# Shaping a nanobody against a sigma factor domain

This site poses a mixed chemical problem: a binder must cover a nonpolar patch on a largely helical surface while accommodating the arginines and acidic side chains around it. The target is an RNA polymerase sigma factor 70 region 4 type 2 domain-containing protein from Paludibaculum. All structures and binding effects here are computed, not measured.

Target sequence: MIQKQVTTESLNEVYTLALLLTGSRRRADAAVTESLRQITDSGVQCASLHEALLQRTVSAALDGPQHGGEELGLPPEMQRVLALPARLRHCFVLRFLQSMPLEQCARLLRIRPEQVTEYAAAAVRMLADVMVSERAA

Starting nanobody: DVQLQASGGGSVQAGGSLRLSCVASQNLSDTGVYGWYRQVPGSQRERVALIMGDYTEYAGSVEGRFTISRDNAKNSIYLQMNNLKPEDSAVYYCRAYLSRSYWGQGTQVTVSS

A model of the two together, with the target as the first chain:
Amino acid sequence: MIQKQVTTESLNEVYTLALLLTGSRRRADAAVTESLRQITDSGVQCASLHEALLQRTVSAALDGPQHGGEELGLPPEMQRVLALPARLRHCFVLRFLQSMPLEQCARLLRIRPEQVTEYAAAAVRMLADVMVSERAA
Amino acid sequence: DVQLQASGGGSVQAGGSLRLSCVASQNLSDTGVYGWYRQVPGSQRERVALIMGDYTEYAGSVEGRFTISRDNAKNSIYLQMNNLKPEDSAVYYCRAYLSRSYWGQGTQVTVSS
Repeated sequence: MIQKQVTTESLNEVYTLALLLTGSRRRADAAVTESLRQITDSGVQCASLHEALLQRTVSAALDGPQHGGEELGLPPEMQRVLALPARLRHCFVLRFLQSMPLEQCARLLRIRPEQVTEYAAAAVRMLADVMVSERAA
Repeated sequence: DVQLQASGGGSVQAGGSLRLSCVASQNLSDTGVYGWYRQVPGSQRERVALIMGDYTEYAGSVEGRFTISRDNAKNSIYLQMNNLKPEDSAVYYCRAYLSRSYWGQGTQVTVSS
């Protein structure tokens, strides 16, 4: 099956995800660029070009050094996610923002499924602390 | 419900060391996230260190000087603090992220120059 072009909306969504996973504009750019190259170079057979881009970009984003706290020009809510420790941030982003199946998250992150669940929950609590503190200040 | 008891604080000269202990009222969870926080008067509590499974993470200001660890047999989480600086002076709290979040009472650390 010959693939059509990736939509701008799909690209923007995947790029935002790559920013949240990597904490780095450079690494997010690289992850998306490499994923697009792989899709266009091969006869990738998939039901959705968006899903192919998503999966490849997530894998590339998780493979390598992880950063946090960098100013990336995201809305304040998403900038708070970048302040999470990388392991907790990855679990939170994949499970709650991307709704990725638990077993897939565990395989990609190379931890047990119960760790994914607990780390994502810890991320939620950590974000809630920031919100409470900002209101008290 | 889990109760956490922090101890080991005290006064020490700059360059010295202290070890904080946090004893949980129940067995430590294999999947739990545990940590140490600190607070100076008038500021928000800040995260110092986390331990989650075999993975540890530190605030940049303490990395290389502090080590978080756990001892399942003693239901305890530790913070070994080396090469202490006056800016490390604070009340230190342990925390557990389980089914809900639990805090220990604080233990004061005072570092003299």

Numbering runs sequentially along each chain, without an antibody scheme. Initially, binder V33, L50, M52 and Y97 cover target P85, L88, Y119, A122 and M126. This design is the first running best.

## 1. D30E + L50R + R95E

Predicted binding is greatly reduced by D30E + L50R + R95E. In the running best, D30 in CDR1 grazes target R112, L50 in CDR2 rests on target P85, and R95 in CDR3 forms a salt bridge with target D129. The candidate has no reliable bound structure. Placing a charge against proline and setting two acids face to face are both plausible causes.

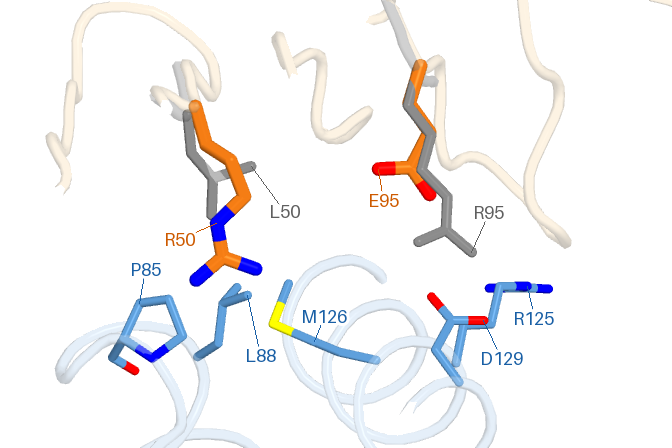
L50R + R95E overlaid on the earlier pose near target P85 and D129, with old side chains gray, new ones orange and target residues blue. Throughout, dashed lines are the polar contacts of just the one model drawn; the text follows the consensus of the predictions, so the two can differ.

## 2. R95G + S99E + R100I

With R95G + S99E + R100I, all in CDR3, predicted binding is sharply reduced. Binder S99 normally hydrogen-bonds through its backbone to target R125, which binder R100 only brushes. Glycine at 95 cannot pair with target D129, so the missing salt bridge is a suspect, although no swap is isolated.

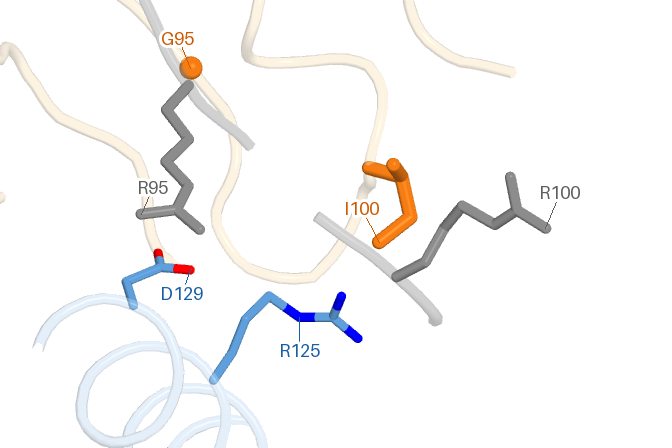
R95G + R100I with target R125 and D129.

## 3. G53Q

The single CDR2 swap G53Q leaves predicted binding greatly reduced. Binder G53 makes only marginal contact with target Y119, and the candidate cannot be placed with confidence. Glycine permits tight turns and takes little room, so glutamine may disturb the loop in this sequence context. The contacts alone do not explain the loss.

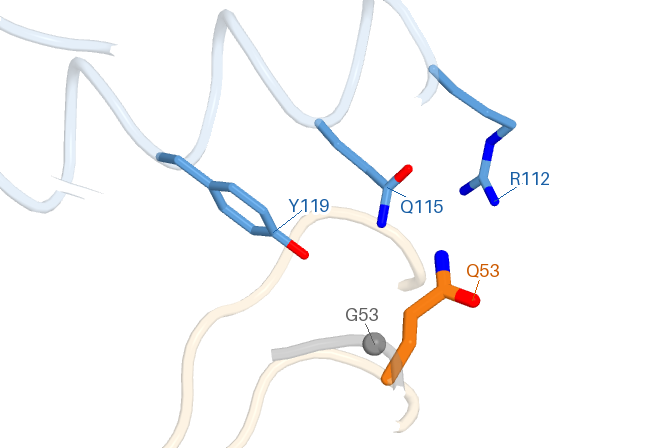
G53Q overlaid on the earlier pose near target R112, Q115 and Y119.

## 4. G53L + Y97M + S101Y

For G53L + Y97M + S101Y, predicted binding is strongly reduced. The ring of binder Y97 in CDR3 lies across target A122, R125 and M126, a surface that flexible methionine may cover less well. The other swaps add bulk at lightly engaged positions beside target Y119 and R125, and could also contribute.

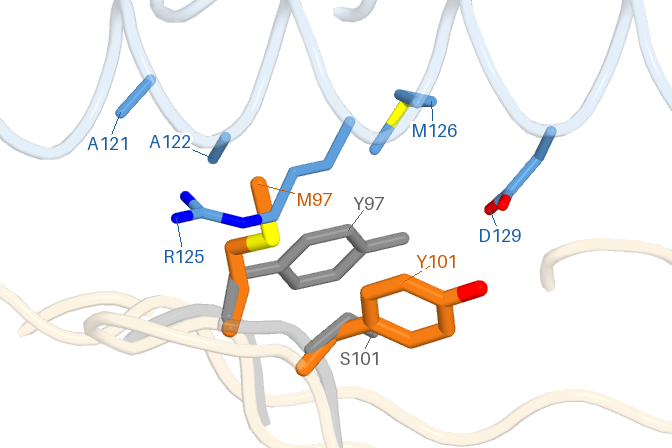
Y97M + S101Y overlaid on the earlier pose near target A122, R125 and M126.

## 5. M52L + R95Y + R100Q

Combining M52L + R95Y + R100Q gives much reduced predicted binding. Binder M52 in CDR2 nestles against target L88 and Y119, with a backbone hydrogen bond to the latter. Branched leucine may fit differently, while tyrosine at 95 offers target D129 no positive charge. With no dependable model of the complex, these explanations remain inferences.

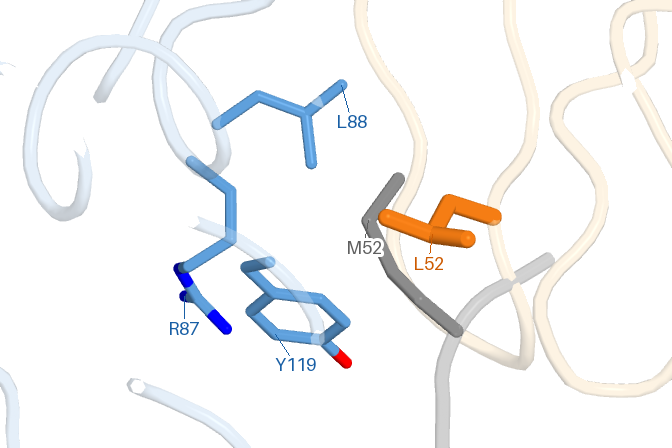
M52L with target R87, L88 and Y119.

## 6. T31S + G53Q + E57D

Predicted binding is greatly reduced with T31S + G53Q + E57D. Binder T31 in CDR1 sits against target E114, Q115 and E118, and binder E57 in CDR2 against target P85. Trimming both side chains could loosen that packing, but G53Q already causes a large loss alone, so little can be concluded about its companions.

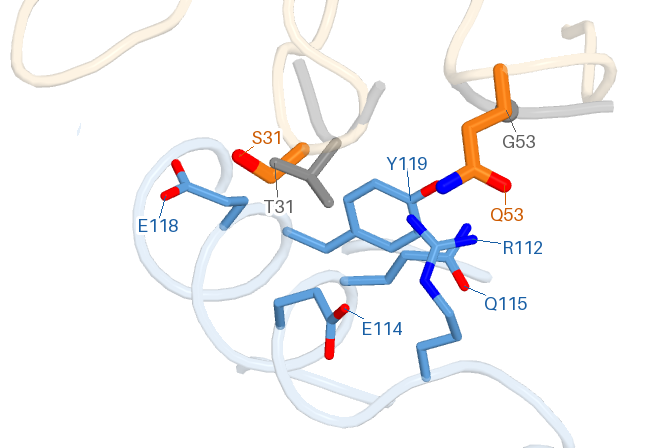
T31S + G53Q overlaid on the earlier pose near target E114, Q115, E118 and Y119.

## 7. R100D

After the CDR3 charge reversal R100D, predicted binding is improved. Both the old arginine and the new aspartate only skim target R125, so no new bond explains the gain. A reasonable inference is that removing a positive charge relieves repulsion from that arginine. R100D is carried forward in the running best.

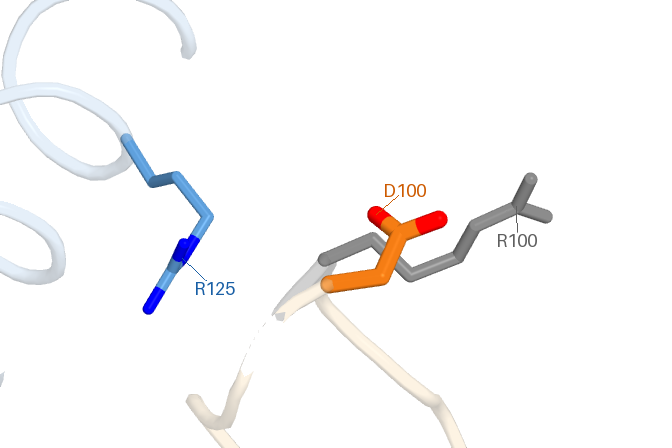
R100D with target R125.

## 8. Y97H

With Y97H alone, predicted binding is sharply reduced. Tyrosine covers target A122, R125 and M126, whereas the histidine candidate finds no convincing placement. This isolates binder position 97 as a sensitive one. A smaller, more polar ring probably makes a poorer partner for alanine, methionine and the hydrocarbon stem of arginine.

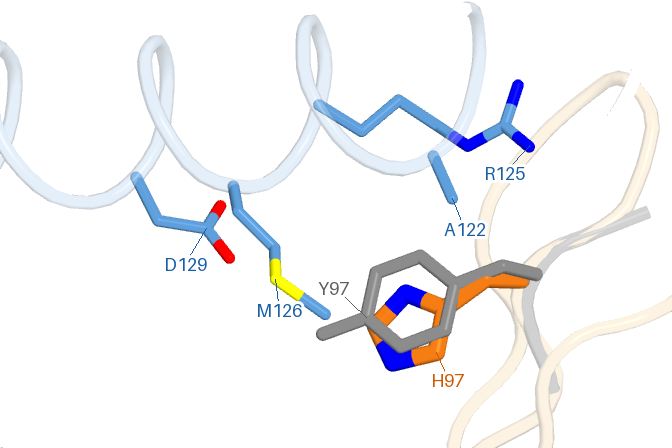
Y97H overlaid on the earlier pose near target A122, R125 and M126.

## 9. D30E + Y97H + S101R

The swaps D30E + Y97H + S101R leave predicted binding strongly reduced. In the running best, binder D30 now forms a salt bridge with target R112, and binder S101 lies at the edge of target R125. Arginine at 101 could bring like charges together, but Y97H may be enough to account for the result.

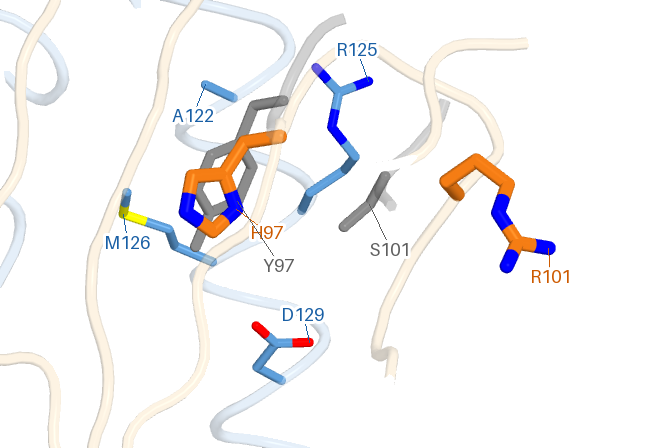
Y97H + S101R overlaid on the earlier pose near target A122, R125, M126 and D129.

## 10. S99G

Predicted binding is essentially unchanged by S99G. Binder S99 by now has only a glancing contact with target R125, so its side chain appears dispensable. Glycine makes a backbone hydrogen bond to target E118, and binder framework Q44 gains a hydrogen bond to target S133. These bring no clear advantage, and the swap is not kept.

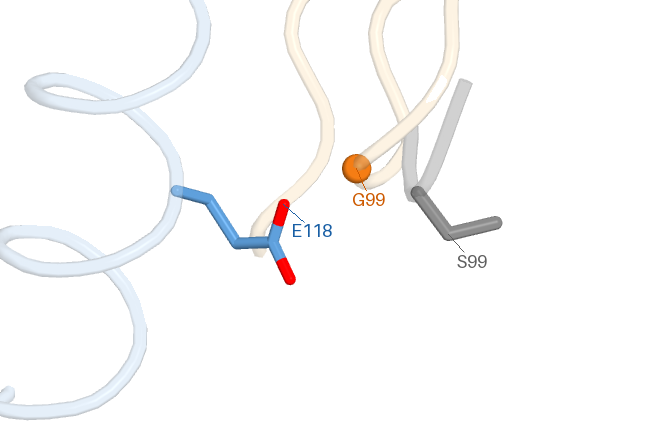
S99G with target E118.

## 11. V33D + Y97G + S99D

For V33D + Y97G + S99D, predicted binding is greatly reduced. Binder V33 in CDR1 lies against target Y119 and A122, where aspartate would probably pay a price for shedding water. Glycine at 97 removes the ring that covers the adjoining surface. Either could undermine the nonpolar core, and the effect of S99D cannot be separated.

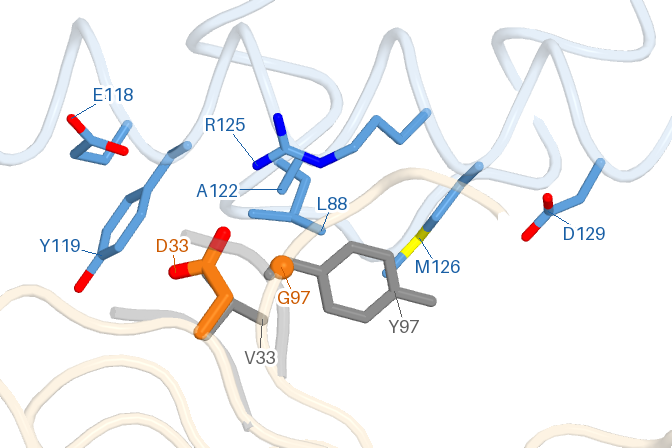
V33D + Y97G overlaid on the earlier pose near target Y119, A122, R125 and M126.

## 12. T31N + G53Q + Y55E

With T31N + G53Q + Y55E, predicted binding is improved. Binder N31 retains threonine's packing and adds a hydrogen bond to target R112. In CDR2, E55 lies along target R87 as tyrosine did, and adds a salt bridge. Binder Q53 loses glycine's backbone hydrogen bond to target Y119 and only brushes R112, Q115 and Y119, while binder E57 loses a hydrogen bond to the backbone of target A86.

The new arginine contacts plausibly outweigh these losses. G53Q is harmful alone, so its companions may accommodate it or compensate for it. All three swaps enter the running best.

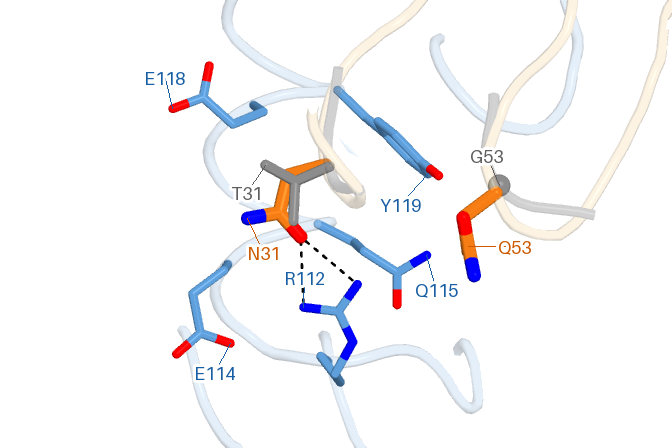
T31N + G53Q with target R112, E114, Q115, E118 and Y119.

## 13. Y97F + S99R + D100G

The CDR3 combination Y97F + S99R + D100G gives improved predicted binding. Binder F97 covers the same target A122, R125 and M126 as tyrosine, suggesting that the ring matters more than the hydroxyl. Binder position 99 goes from slight contact with target E118 to a backbone hydrogen bond, and binder L98 settles against E118 too.

There are costs. Glycine gives up the salt bridge that binder D100 has by now formed with target R125, and binder N31 and V33 lose their packing against target E118 and A122, respectively. No swap can be credited alone, and all three are carried forward.

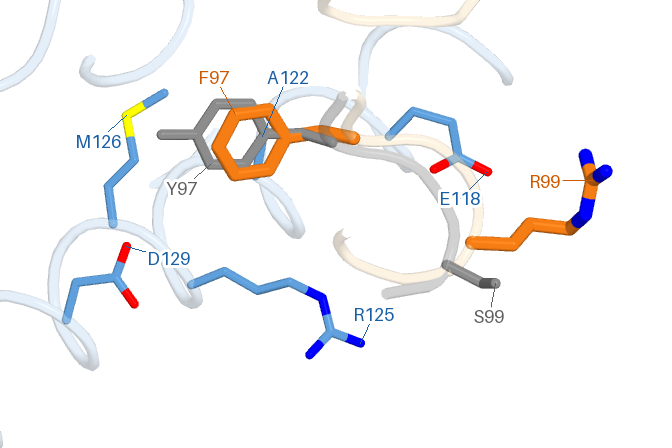
Y97F + S99R with target E118, A122, R125 and M126.

## 14. V33P + F97Y + R99I

Predicted binding is sharply reduced by V33P + F97Y + R99I. Binder V33 rests against target Y119, and the backbone of binder R99 bonds to target E118. Proline restricts the backbone and removes its amide hydrogen, while isoleucine removes a positive charge near an acid. Both are suspects, since earlier designs tolerate tyrosine at 97.

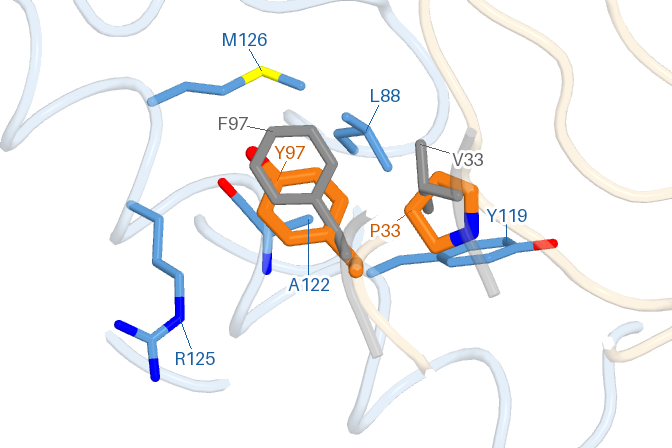
V33P + F97Y overlaid on the earlier pose near target Y119, A122, R125 and M126.

## 15. D30E + N31D + D54E

After D30E + N31D + D54E, predicted binding is about the same. Binder E30 and D31 both form salt bridges with target R112, replacing a faint contact and a hydrogen bond, and D31 adds packing against target E118. However, E54 in CDR2 loses aspartate's salt bridge to target R87, and binder Q44 loses its hydrogen bond to the backbone of target S133. Gains and losses appear to cancel, and the running best stands.

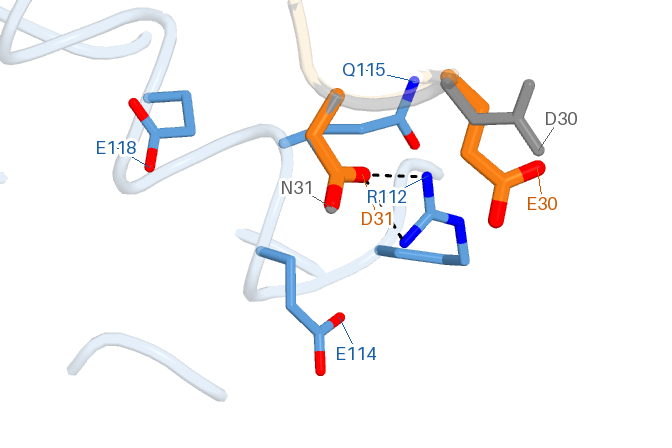
D30E + N31D with target R112, E114, Q115 and E118.

## 16. E55Y + F97Y + G100N

Introducing E55Y + F97Y + G100N leaves predicted binding greatly reduced. Tyrosine at 55 cannot keep the salt bridge to target R87, tyrosine at 97 returns a hydroxyl to the ring covering target M126, and asparagine replaces a flexible glycine beside target R125. Both tyrosines occur in earlier running bests, so the contacts do not fully explain a loss this large.

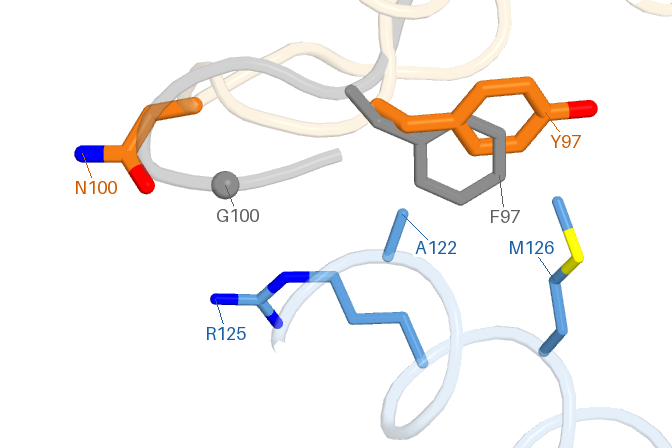
F97Y + G100N overlaid on the earlier pose near target A122, R125 and M126.

## What this target wants from a binder

Candidate 13 is the best overall, with predicted binding greatly improved over the start and a confidently modelled interface. It carries T31N + G53Q + Y55E + Y97F + S99R + R100G.

Final sequence: DVQLQASGGGSVQAGGSLRLSCVASQNLSDNGVYGWYRQVPGSQRERVALIMQDETEYAGSVEGRFTISRDNAKNSIYLQMNNLKPEDSAVYYCRAFLRGSYWGQGTQVTVSS

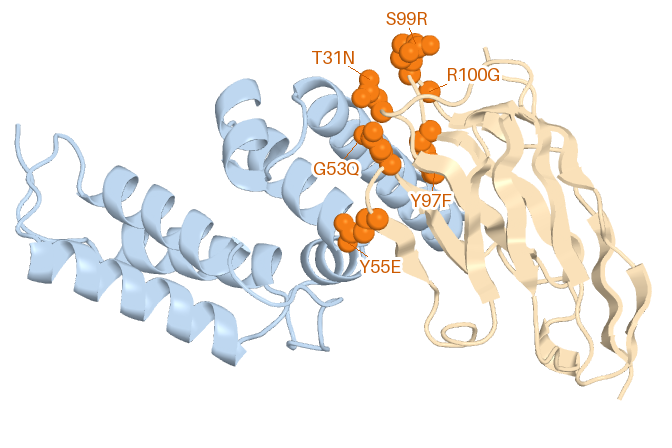
The whole final complex, with the target pale blue, the binder pale orange and side chains that differ from the start as orange spheres.

The predictions favor a nonpolar center. Binder V33 meets target Y119, L50 meets P85 and M126, and M52 meets R87, L88 and Y119. Binder position 97 suits a six-membered aromatic ring, phenylalanine in the best design, across target A122, R125 and M126.

Around that center, they favor complementary charges and hydrogen bonds. Binder R95 pairs with target D129, and binder D54 and E55 with target R87. In the final model, the binder amides N31 and Q53 both bond to target R112, and Q53 also to Q115. Binder L98 and the R99 backbone engage target E118, while framework Q44 and R47 bond to the target backbone at S133 and A83.

The clearest things to avoid in the binder are histidine at 97, arginine at 100, and glutamine at 53 introduced alone. Less certainly, because the swaps come in groups, the predictions also disfavor replacing R95, putting a charge at 33 or 50, and placing proline at 33.